# Side-chain replacements in a minibinder against a YqcC family protein

The target is a YqcC family protein from an unclassified Psychrosphaera, possibly a single domain of it.

Target sequence: MTAKISTYLIELQNALIEEQLWSCETPTVTALSSLEPFAIDTLEIEQWLQFIFIPKMNALIQAGKPLPTQLHLSPVVQMSFANRNLVAPNTLAAVAVIDRKFVEKPFNA

The starting design is a minibinder of 65 residues: MKFYKKKFSKKSLNFQKQLLEFYKIDYSDLTDEELQYLFVEASKGGKGGNKEELEKIIKEIRESR

Folding the sequences together gives this model.
């Protein structure tokens, strides 16, 4: 499971790079310390993925700690990109794969 | 209901409204302060995009009025 998640995190990074969403400049400590969900007031969603989500997930994997449950990123990323008229299908696909691994349960319907 | 002393950005409020629209959840009776509370509470523990958590908190808001 965790080795498989590392693969999906690498694919997310690759998609971000390919779609020119990966930054070589690190945001300020203040921006990274935002109290708003997804750091939405200080970061774009791809910066949150690059500088907060991926490092946090990798740190949990390296420490052998449990990964979070019930993380639903796809609607957040999709809406953020749509608001900016940003076309990033590979990034969205990679996020959807990651979401599926955290929410592999049938709907209650 | 008094929630957070710091007012969050308009970007946060608009994003929360969009997420509720995505899930087809009626928020027409919620104030901006209630929407901010919802976004923060639902995001605790990494649950920010979870529909069931959003609905649970909205029910709590409505019941506390």
């Amino acid at each position: 499971m965790t080795a498989k998640i590392s693969t999906y995190l690498i694919e997310l990074q690759n998609a971000l790079i390919e779609e020119q969403l990966w930054s070589c400049e690190t945001p300020t400590v203040t921006a990274l310390s935002s109290l708003e969900p997804f750091a939405i007031d200080t970061l774009e969603i791809e910066q949150w993925l690059q500088f907060i989500f991926i490092p946090k997930m990798n740190a949990l994997i390296q420490a052998g700690k449990p990964l979070p449950t019930q993380l639903h990123l796809s609607p957040v990323v999709q809406m953020s990109f749509a608001n900016r008229n940003l076309v990033a299908p590979n990034t969205l696909a990679a996020v959807a794969v990651i979401d599926r691994k955290f929410v592999e349960k049938p709907f209650n319907a | 209901m008094k929630f957070y002393k710091k007012k969050f950005s308009k970007k946060s409020l608009n994003f929360q409204k969009q997420l509720l629209e995505f899930y087809k959840i009626d928020y027409s009776d919620l104030t901006d302060e209630e929407l901010q509370y919802l976004f923060v509470e639902a995001s605790k523990g990494g649950k920010g995009g979870n529909k069931e958590e959003l609905e649970k908190i909205i029910k709590e808001i409505r019941e506390s009025r």

The target's site includes a loop running through E36, P37, F38 and I40, another carrying Q70, L71 and H72, and a helical surface formed by P75, V76, M79, S80 and N83. The binder meets it with its first two helices and neighboring loops. All structures and binding effects described here come from computation, and none has been measured. Each round is compared with the baseline, the best design up to that point.

## Round 1: S43A and N50D

The replacements S43A and N50D are disfavored by the calculation. In the baseline, binder S43 rests against target P37, and binder N50 only grazes target Q70 and H72. The variant has no reliable placement, so whether the lost hydroxyl or the added negative charge matters is unclear.

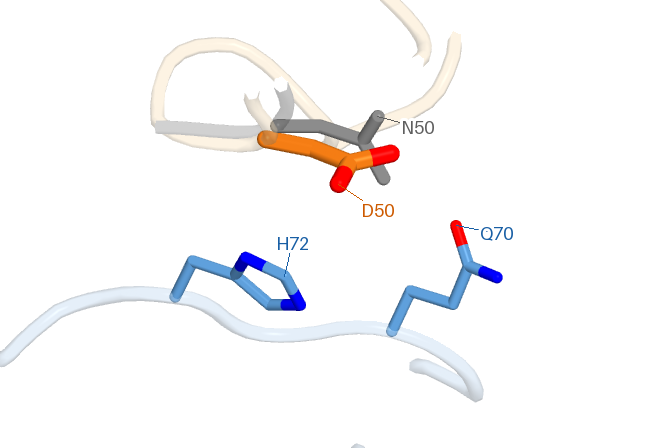
N50D beside target Q70 and H72, with the old side chain gray, the new one orange and target residues blue. Throughout, dashed lines are the polar contacts of just the one model drawn; the text counts only contacts that most of the models share.

## Round 2: F8Y, S12I and F22L

With F8Y, S12I and F22L, the modelled interaction gets weaker, and the complex becomes uncertain. Binder F8 had lain against target E36 and P37, binder S12 had hydrogen-bonded to target E36, and binder F22 had covered target P75 and M79. Isoleucine cannot make that side-chain bond, and leucine offers less surface than phenylalanine. Either could contribute, as could tyrosine's added hydroxyl.

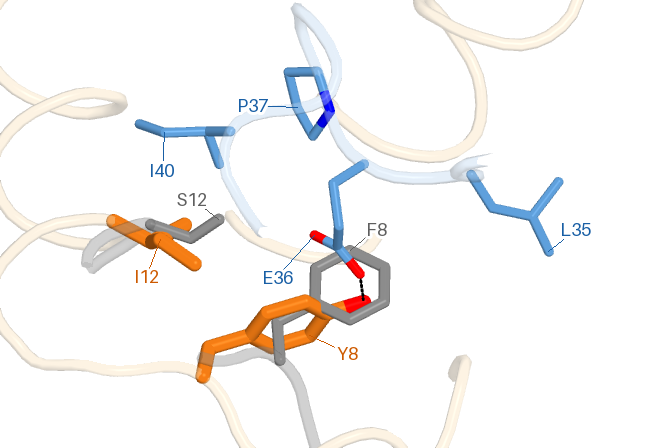
F8Y and S12I with target L35, E36, P37 and I40.

## Round 3: K6H, K47R and N50S

Together, K6H, K47R and N50S leave predicted binding about the same. Binder H6 touches target L35 and hydrogen-bonds to target E36, where lysine had no steady partner. Binder R47 pairs its backbone with that of target H72, and binder S50 settles against the same histidine, replacing glancing contacts. These additions bring no clear gain, and the starting design remains the baseline.

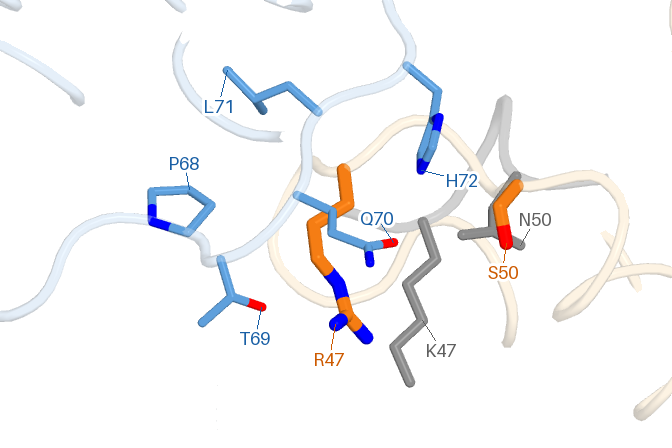
K47R and N50S along target P68, T69, Q70, L71 and H72.

## Round 4: L19M, G49F and L54A

The design carrying L19M, G49F and L54A is predicted to bind more tightly and becomes the baseline. Binder L19 touched only target M79, whereas the longer, flexible methionine also reaches target P75, which binder F22 gives up. Binder F49 forms a backbone hydrogen bond with target H72, which glycine merely brushed. Binder position 54 has no steady target contact before or after.

Elsewhere, binder K47 gains its own backbone bond to target H72 and leans on target L71, while binder S43 meets target F38. Replacing a flexible glycine may help order the binder's loop, although no single replacement can be credited.

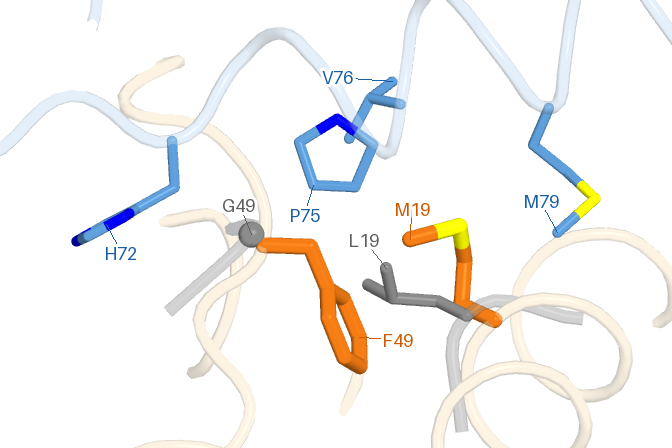
L19M and G49F with target H72, P75, V76 and M79.

## Round 5: K11E, F15L and Q18K

Combining K11E, F15L and Q18K is predicted to be very harmful, and no dependable complex emerges. Binder K11 had packed against target I40 and hydrogen-bonded to its backbone, binder F15 had spanned target I40, V76, M79 and S80, and binder Q18 had touched target M79 while hydrogen-bonding to target N83. Glutamate lacks lysine's donor group, leucine probably fills the patch less well, and lysine replaces a neutral amide with a charge.

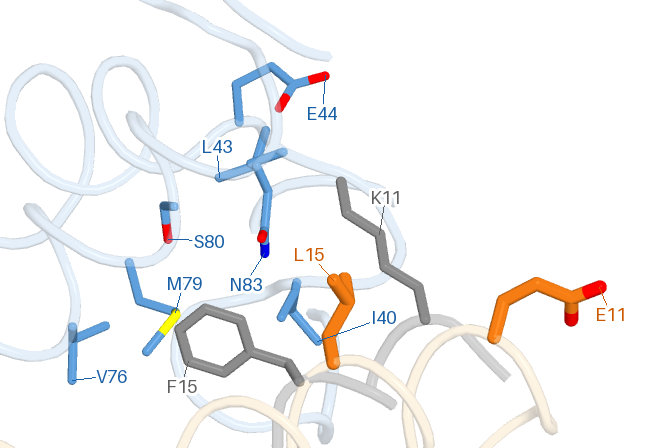
F15L and K11E, laid onto the earlier design's pose, with target I40, L43, E44, V76, M79, S80 and N83.

## Round 6: Q18V and F39V

Q18V and F39V make the design much less likely to bind, by the model. Its placement is uncertain, but the chemistry suggests losses at both positions. Valine cannot reproduce the hydrogen bond from binder Q18 to target N83, and it offers far less surface than the ring of binder F39, which lay against target P37 and F38.

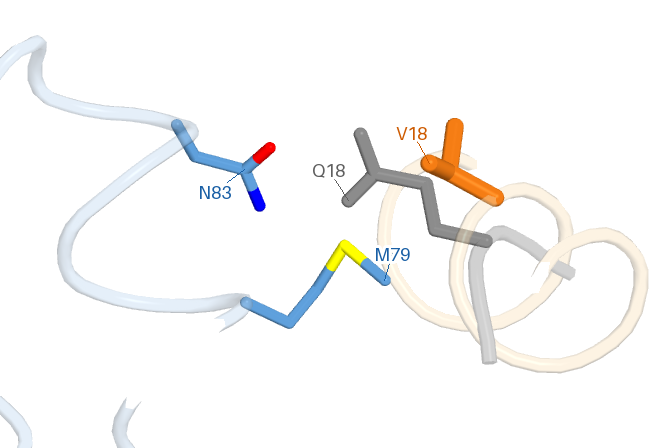
Q18V, laid onto the earlier design's pose, near target M79 and N83.

## Round 7: K11R and G46S

The pair K11R and G46S is predicted to be harmless but no better, so the baseline stays. Binder R11 keeps lysine's packing and hydrogen bond at target I40 and adds a salt bridge to target E44. Binder G46 had skimmed target F38, W48 and L73, while serine has no steady contact. Arginine seems to substitute well as another long, positive donor.

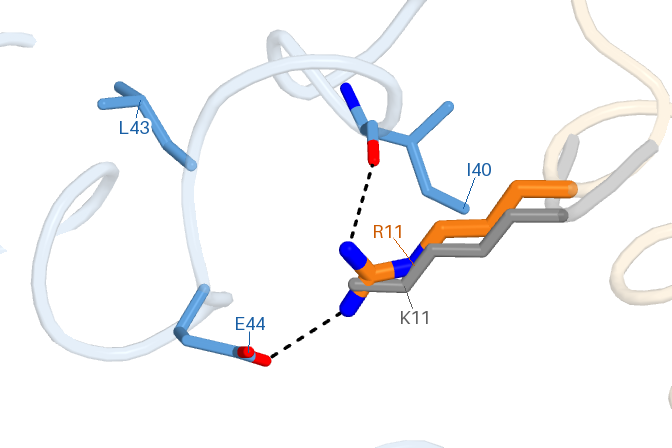
K11R with target I40, L43 and E44.

## Round 8: G46F, G48A and E53K

After G46F, G48A and E53K, the modelled interaction gets much weaker. Binder F46 reaches target F53, K56, M57 and P68. Binder A48 still grazes target F38 and H72, but no longer target L73 and V76, and binder position 53 remains without a steady partner. Meanwhile, binder K47 loses its hold on target L71 and H72, and binder V40 loses target P37. Larger residues in place of the glycines may distort the loop, costing more than the new hydrophobic contact returns.

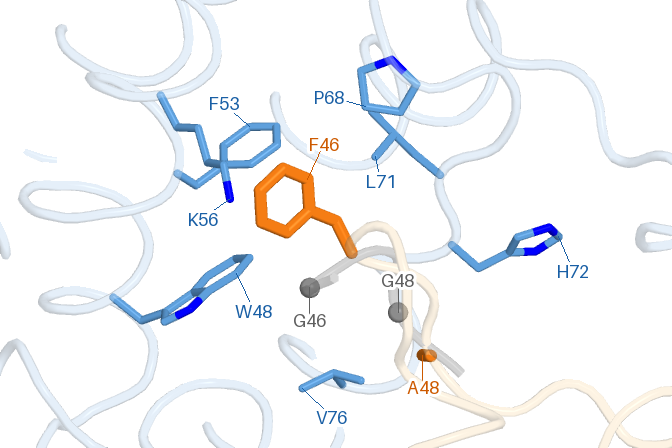
G46F and G48A among target W48, F53, K56, P68, L71, H72 and V76.

## Round 9: S9D, F49L and N50P

The calculation strongly disfavors S9D, F49L and N50P, finding no convincing arrangement of the two proteins. Binder S9 had hydrogen-bonded to target E36 through both backbone and side chain, and aspartate would bring like charges together there. Binder F49 and N50 had both hydrogen-bonded to target H72. Proline lacks asparagine's amide and restricts the backbone, which may disturb that pairing.

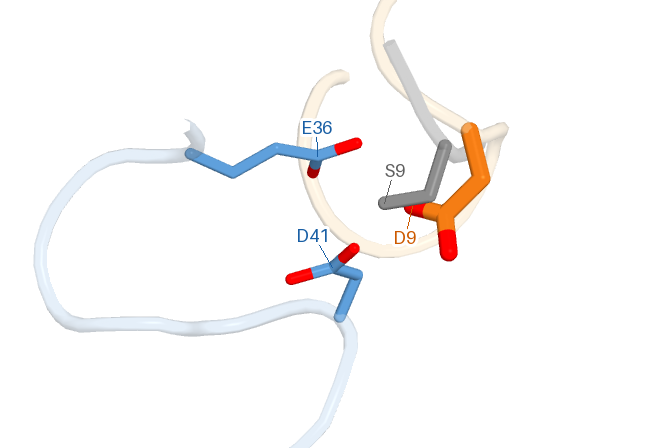
S9D, laid onto the earlier design's pose, near target E36 and D41.

## Round 10: F8L, F15K and F39Y

With F8L, F15K and F39Y, predicted binding is far weaker and the docking is unresolved. Lysine at binder position 15 would put a charge on the largely nonpolar patch around target I40, V76 and M79. The other replacements alter the binder rings flanking target P37, a proline well suited to aromatic packing, so the cause may be shared.

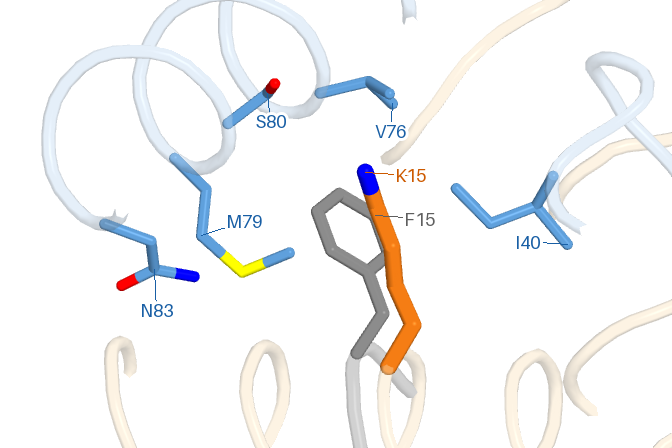
F15K with target I40, V76, M79, S80 and N83.

## Round 11: F8Y and F22M

F8Y and F22M are predicted to be very harmful together, leaving no trustworthy complex. Tyrosine adds a hydroxyl to the binder ring lying on target E36 and P37, while methionine removes the ring resting on target M79. As in round 2, both positions change at once, so their effects cannot be separated.

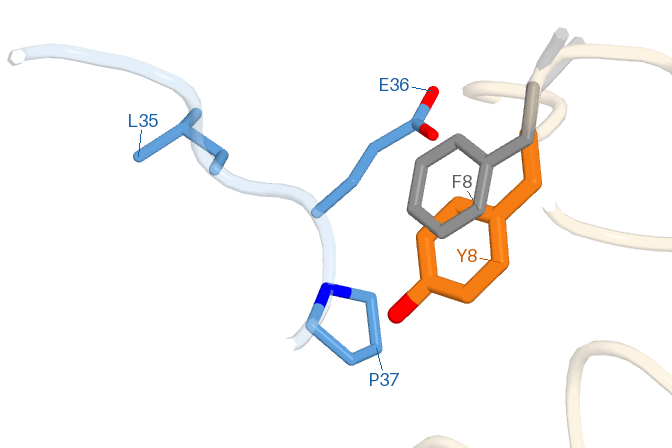
F8Y beside target L35, E36 and P37.

## Round 12: F8L, Q18R and S43K

The variant with F8L, Q18R and S43K is far less likely to bind, by the model, and its position is undetermined. Leucine removes the flat face that binder F8 presented to target P37. Arginine may be too long for the bond binder Q18 made with target N83, and lysine may crowd target F38, where the small binder S43 sat.

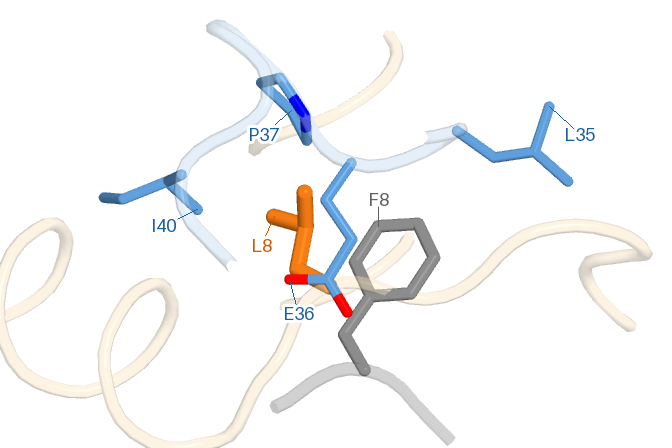
F8L, laid onto the earlier design's pose, with target L35, E36, P37 and I40.

## Round 13: D32E and N50S

The design with D32E and N50S is predicted to bind much more tightly and becomes the baseline. Binder position 32 has no steady target contact with either acid. Binder S50 stays against target H72 without asparagine's hydrogen bond, and binder K47 loses target L71. These contacts do not explain the gain. Glutamate generally suits helices better than aspartate and might stabilize the binder's second helix, but neither replacement is tested alone, and N50S came with no net gain in round 3.

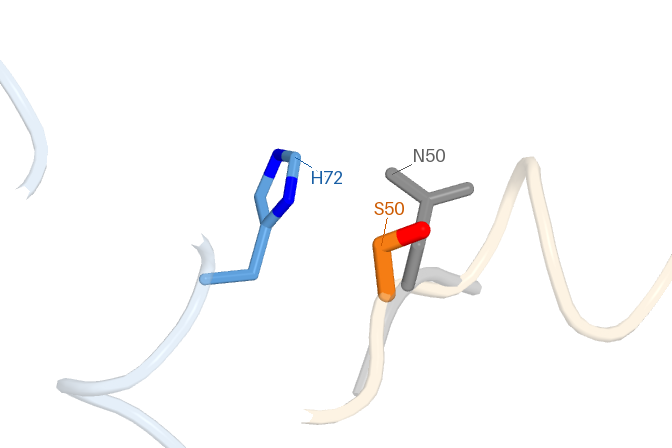
N50S beside target H72.

## Round 14: K11M and F49L

Under K11M and F49L, the modelled interaction gets far weaker, with no reliable binding geometry. Methionine resembles lysine in shape but cannot donate the hydrogen bond that binder K11 made to the backbone of target I40. Binder F49 bonded to target H72 through its backbone, which leucine shares, so that contact does not explain any need for the ring.

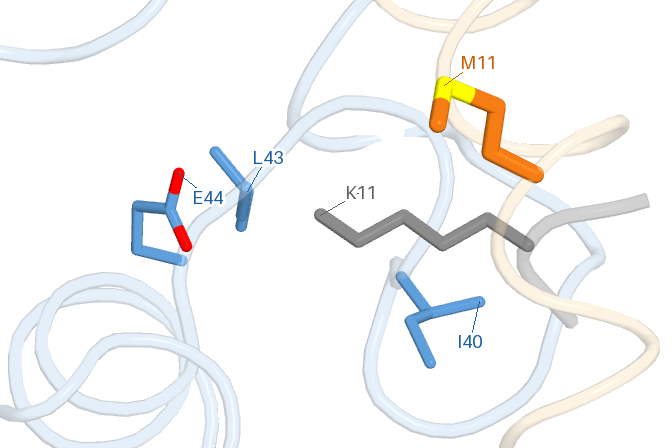
K11M, laid onto the earlier design's pose, with target I40, L43 and E44.

## Round 15: F15Y and K47R

F15Y with K47R is heavily disfavored by the calculation. Binder Y15 keeps target I40, V76 and M79 but loses target S80. Binder R47 retains the backbone bond to target H72 and adds contact with target L71. Farther away, binder F39 and S43 lose target F38, and binder V40 loses target P37. The hydroxyl may fit poorly and shift the binder, though arginine's share is unknown.

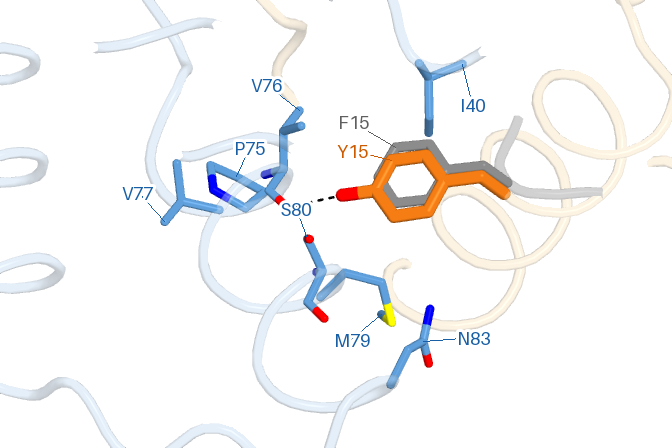
F15Y with target I40, P75, V76, V77, M79, S80 and N83.

## Round 16: K6H, K47R and E52K

K6H, K47R and E52K yield a design predicted to bind more weakly. Binder R47 again adds target L71 while keeping its bond to target H72, and binder positions 6 and 52 have no steady target contact before or after. The contacts offer no explanation. The charge reversal in the binder's third helix could act indirectly.

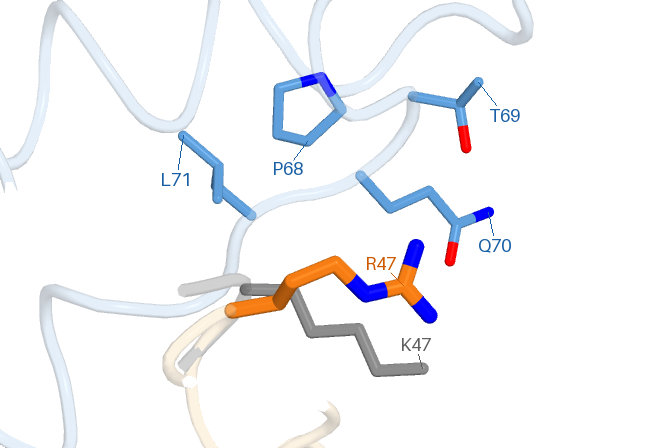
K47R along target P68, T69, Q70 and L71.

## Round 17: K6H, F22K and E52K

The set K6H, F22K and E52K is predicted to be very harmful, and the complex cannot be placed with confidence. Of the replaced binder residues, only F22 had a steady partner, target M79. The milder decline in round 16, which shares K6H and E52K, suggests that exchanging this ring for a charge adds to the loss, although position 47 also differs.

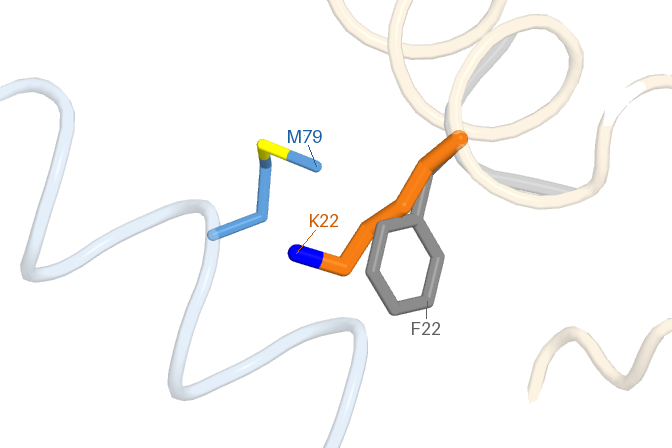
F22K, laid onto the earlier design's pose, near target M79.

## What the predictions favor against this target

The best design comes from round 13 and carries L19M, D32E, G49F, N50S and L54A. Its modelled interface is confident, and it is predicted to bind much more tightly than the starting design.

Final sequence: MKFYKKKFSKKSLNFQKQMLEFYKIDYSDLTEEELQYLFVEASKGGKGFSKEEAEKIIKEIRESR

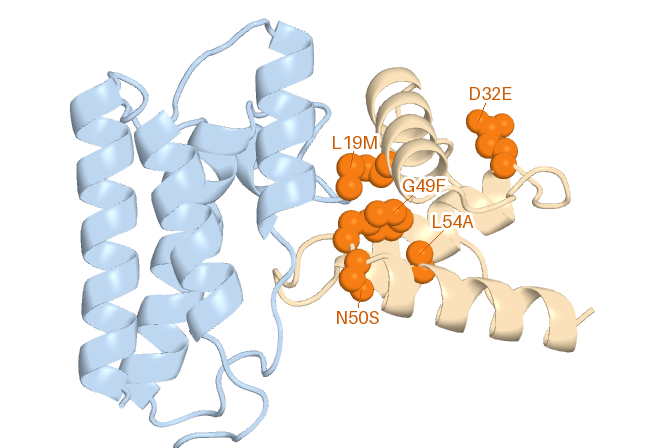
The whole final complex, with the target pale blue, the binder pale orange and side chains that differ from the start as orange spheres.

Because replacements came in groups, each positional preference is an inference. On the target's helical patch around P75, V76 and M79, the predictions favor nonpolar cover from binder F15, M19 and F22, with the neutral amide of binder Q18 reaching target N83. At target P37 and F38, they favor binder F8 and F39, supported by V40 and a small S43. Target E36 pairs with binder S9, and the backbone of target I40 appears to want a long, positive donor, lysine or arginine, at binder position 11.

Against target H72, the favored loop offers backbone hydrogen bonds from binder K47 and F49, with serine at position 50 and glycines at 46 and 48, though serine at 46 seems tolerated. The predictions argue against putting charges on the nonpolar patch, an acid beside target E36, or bulk in place of the loop glycines. Above all, they favor keeping the interface phenylalanines, since every variant that replaces one, even with tyrosine or leucine, is predicted to bind more weakly.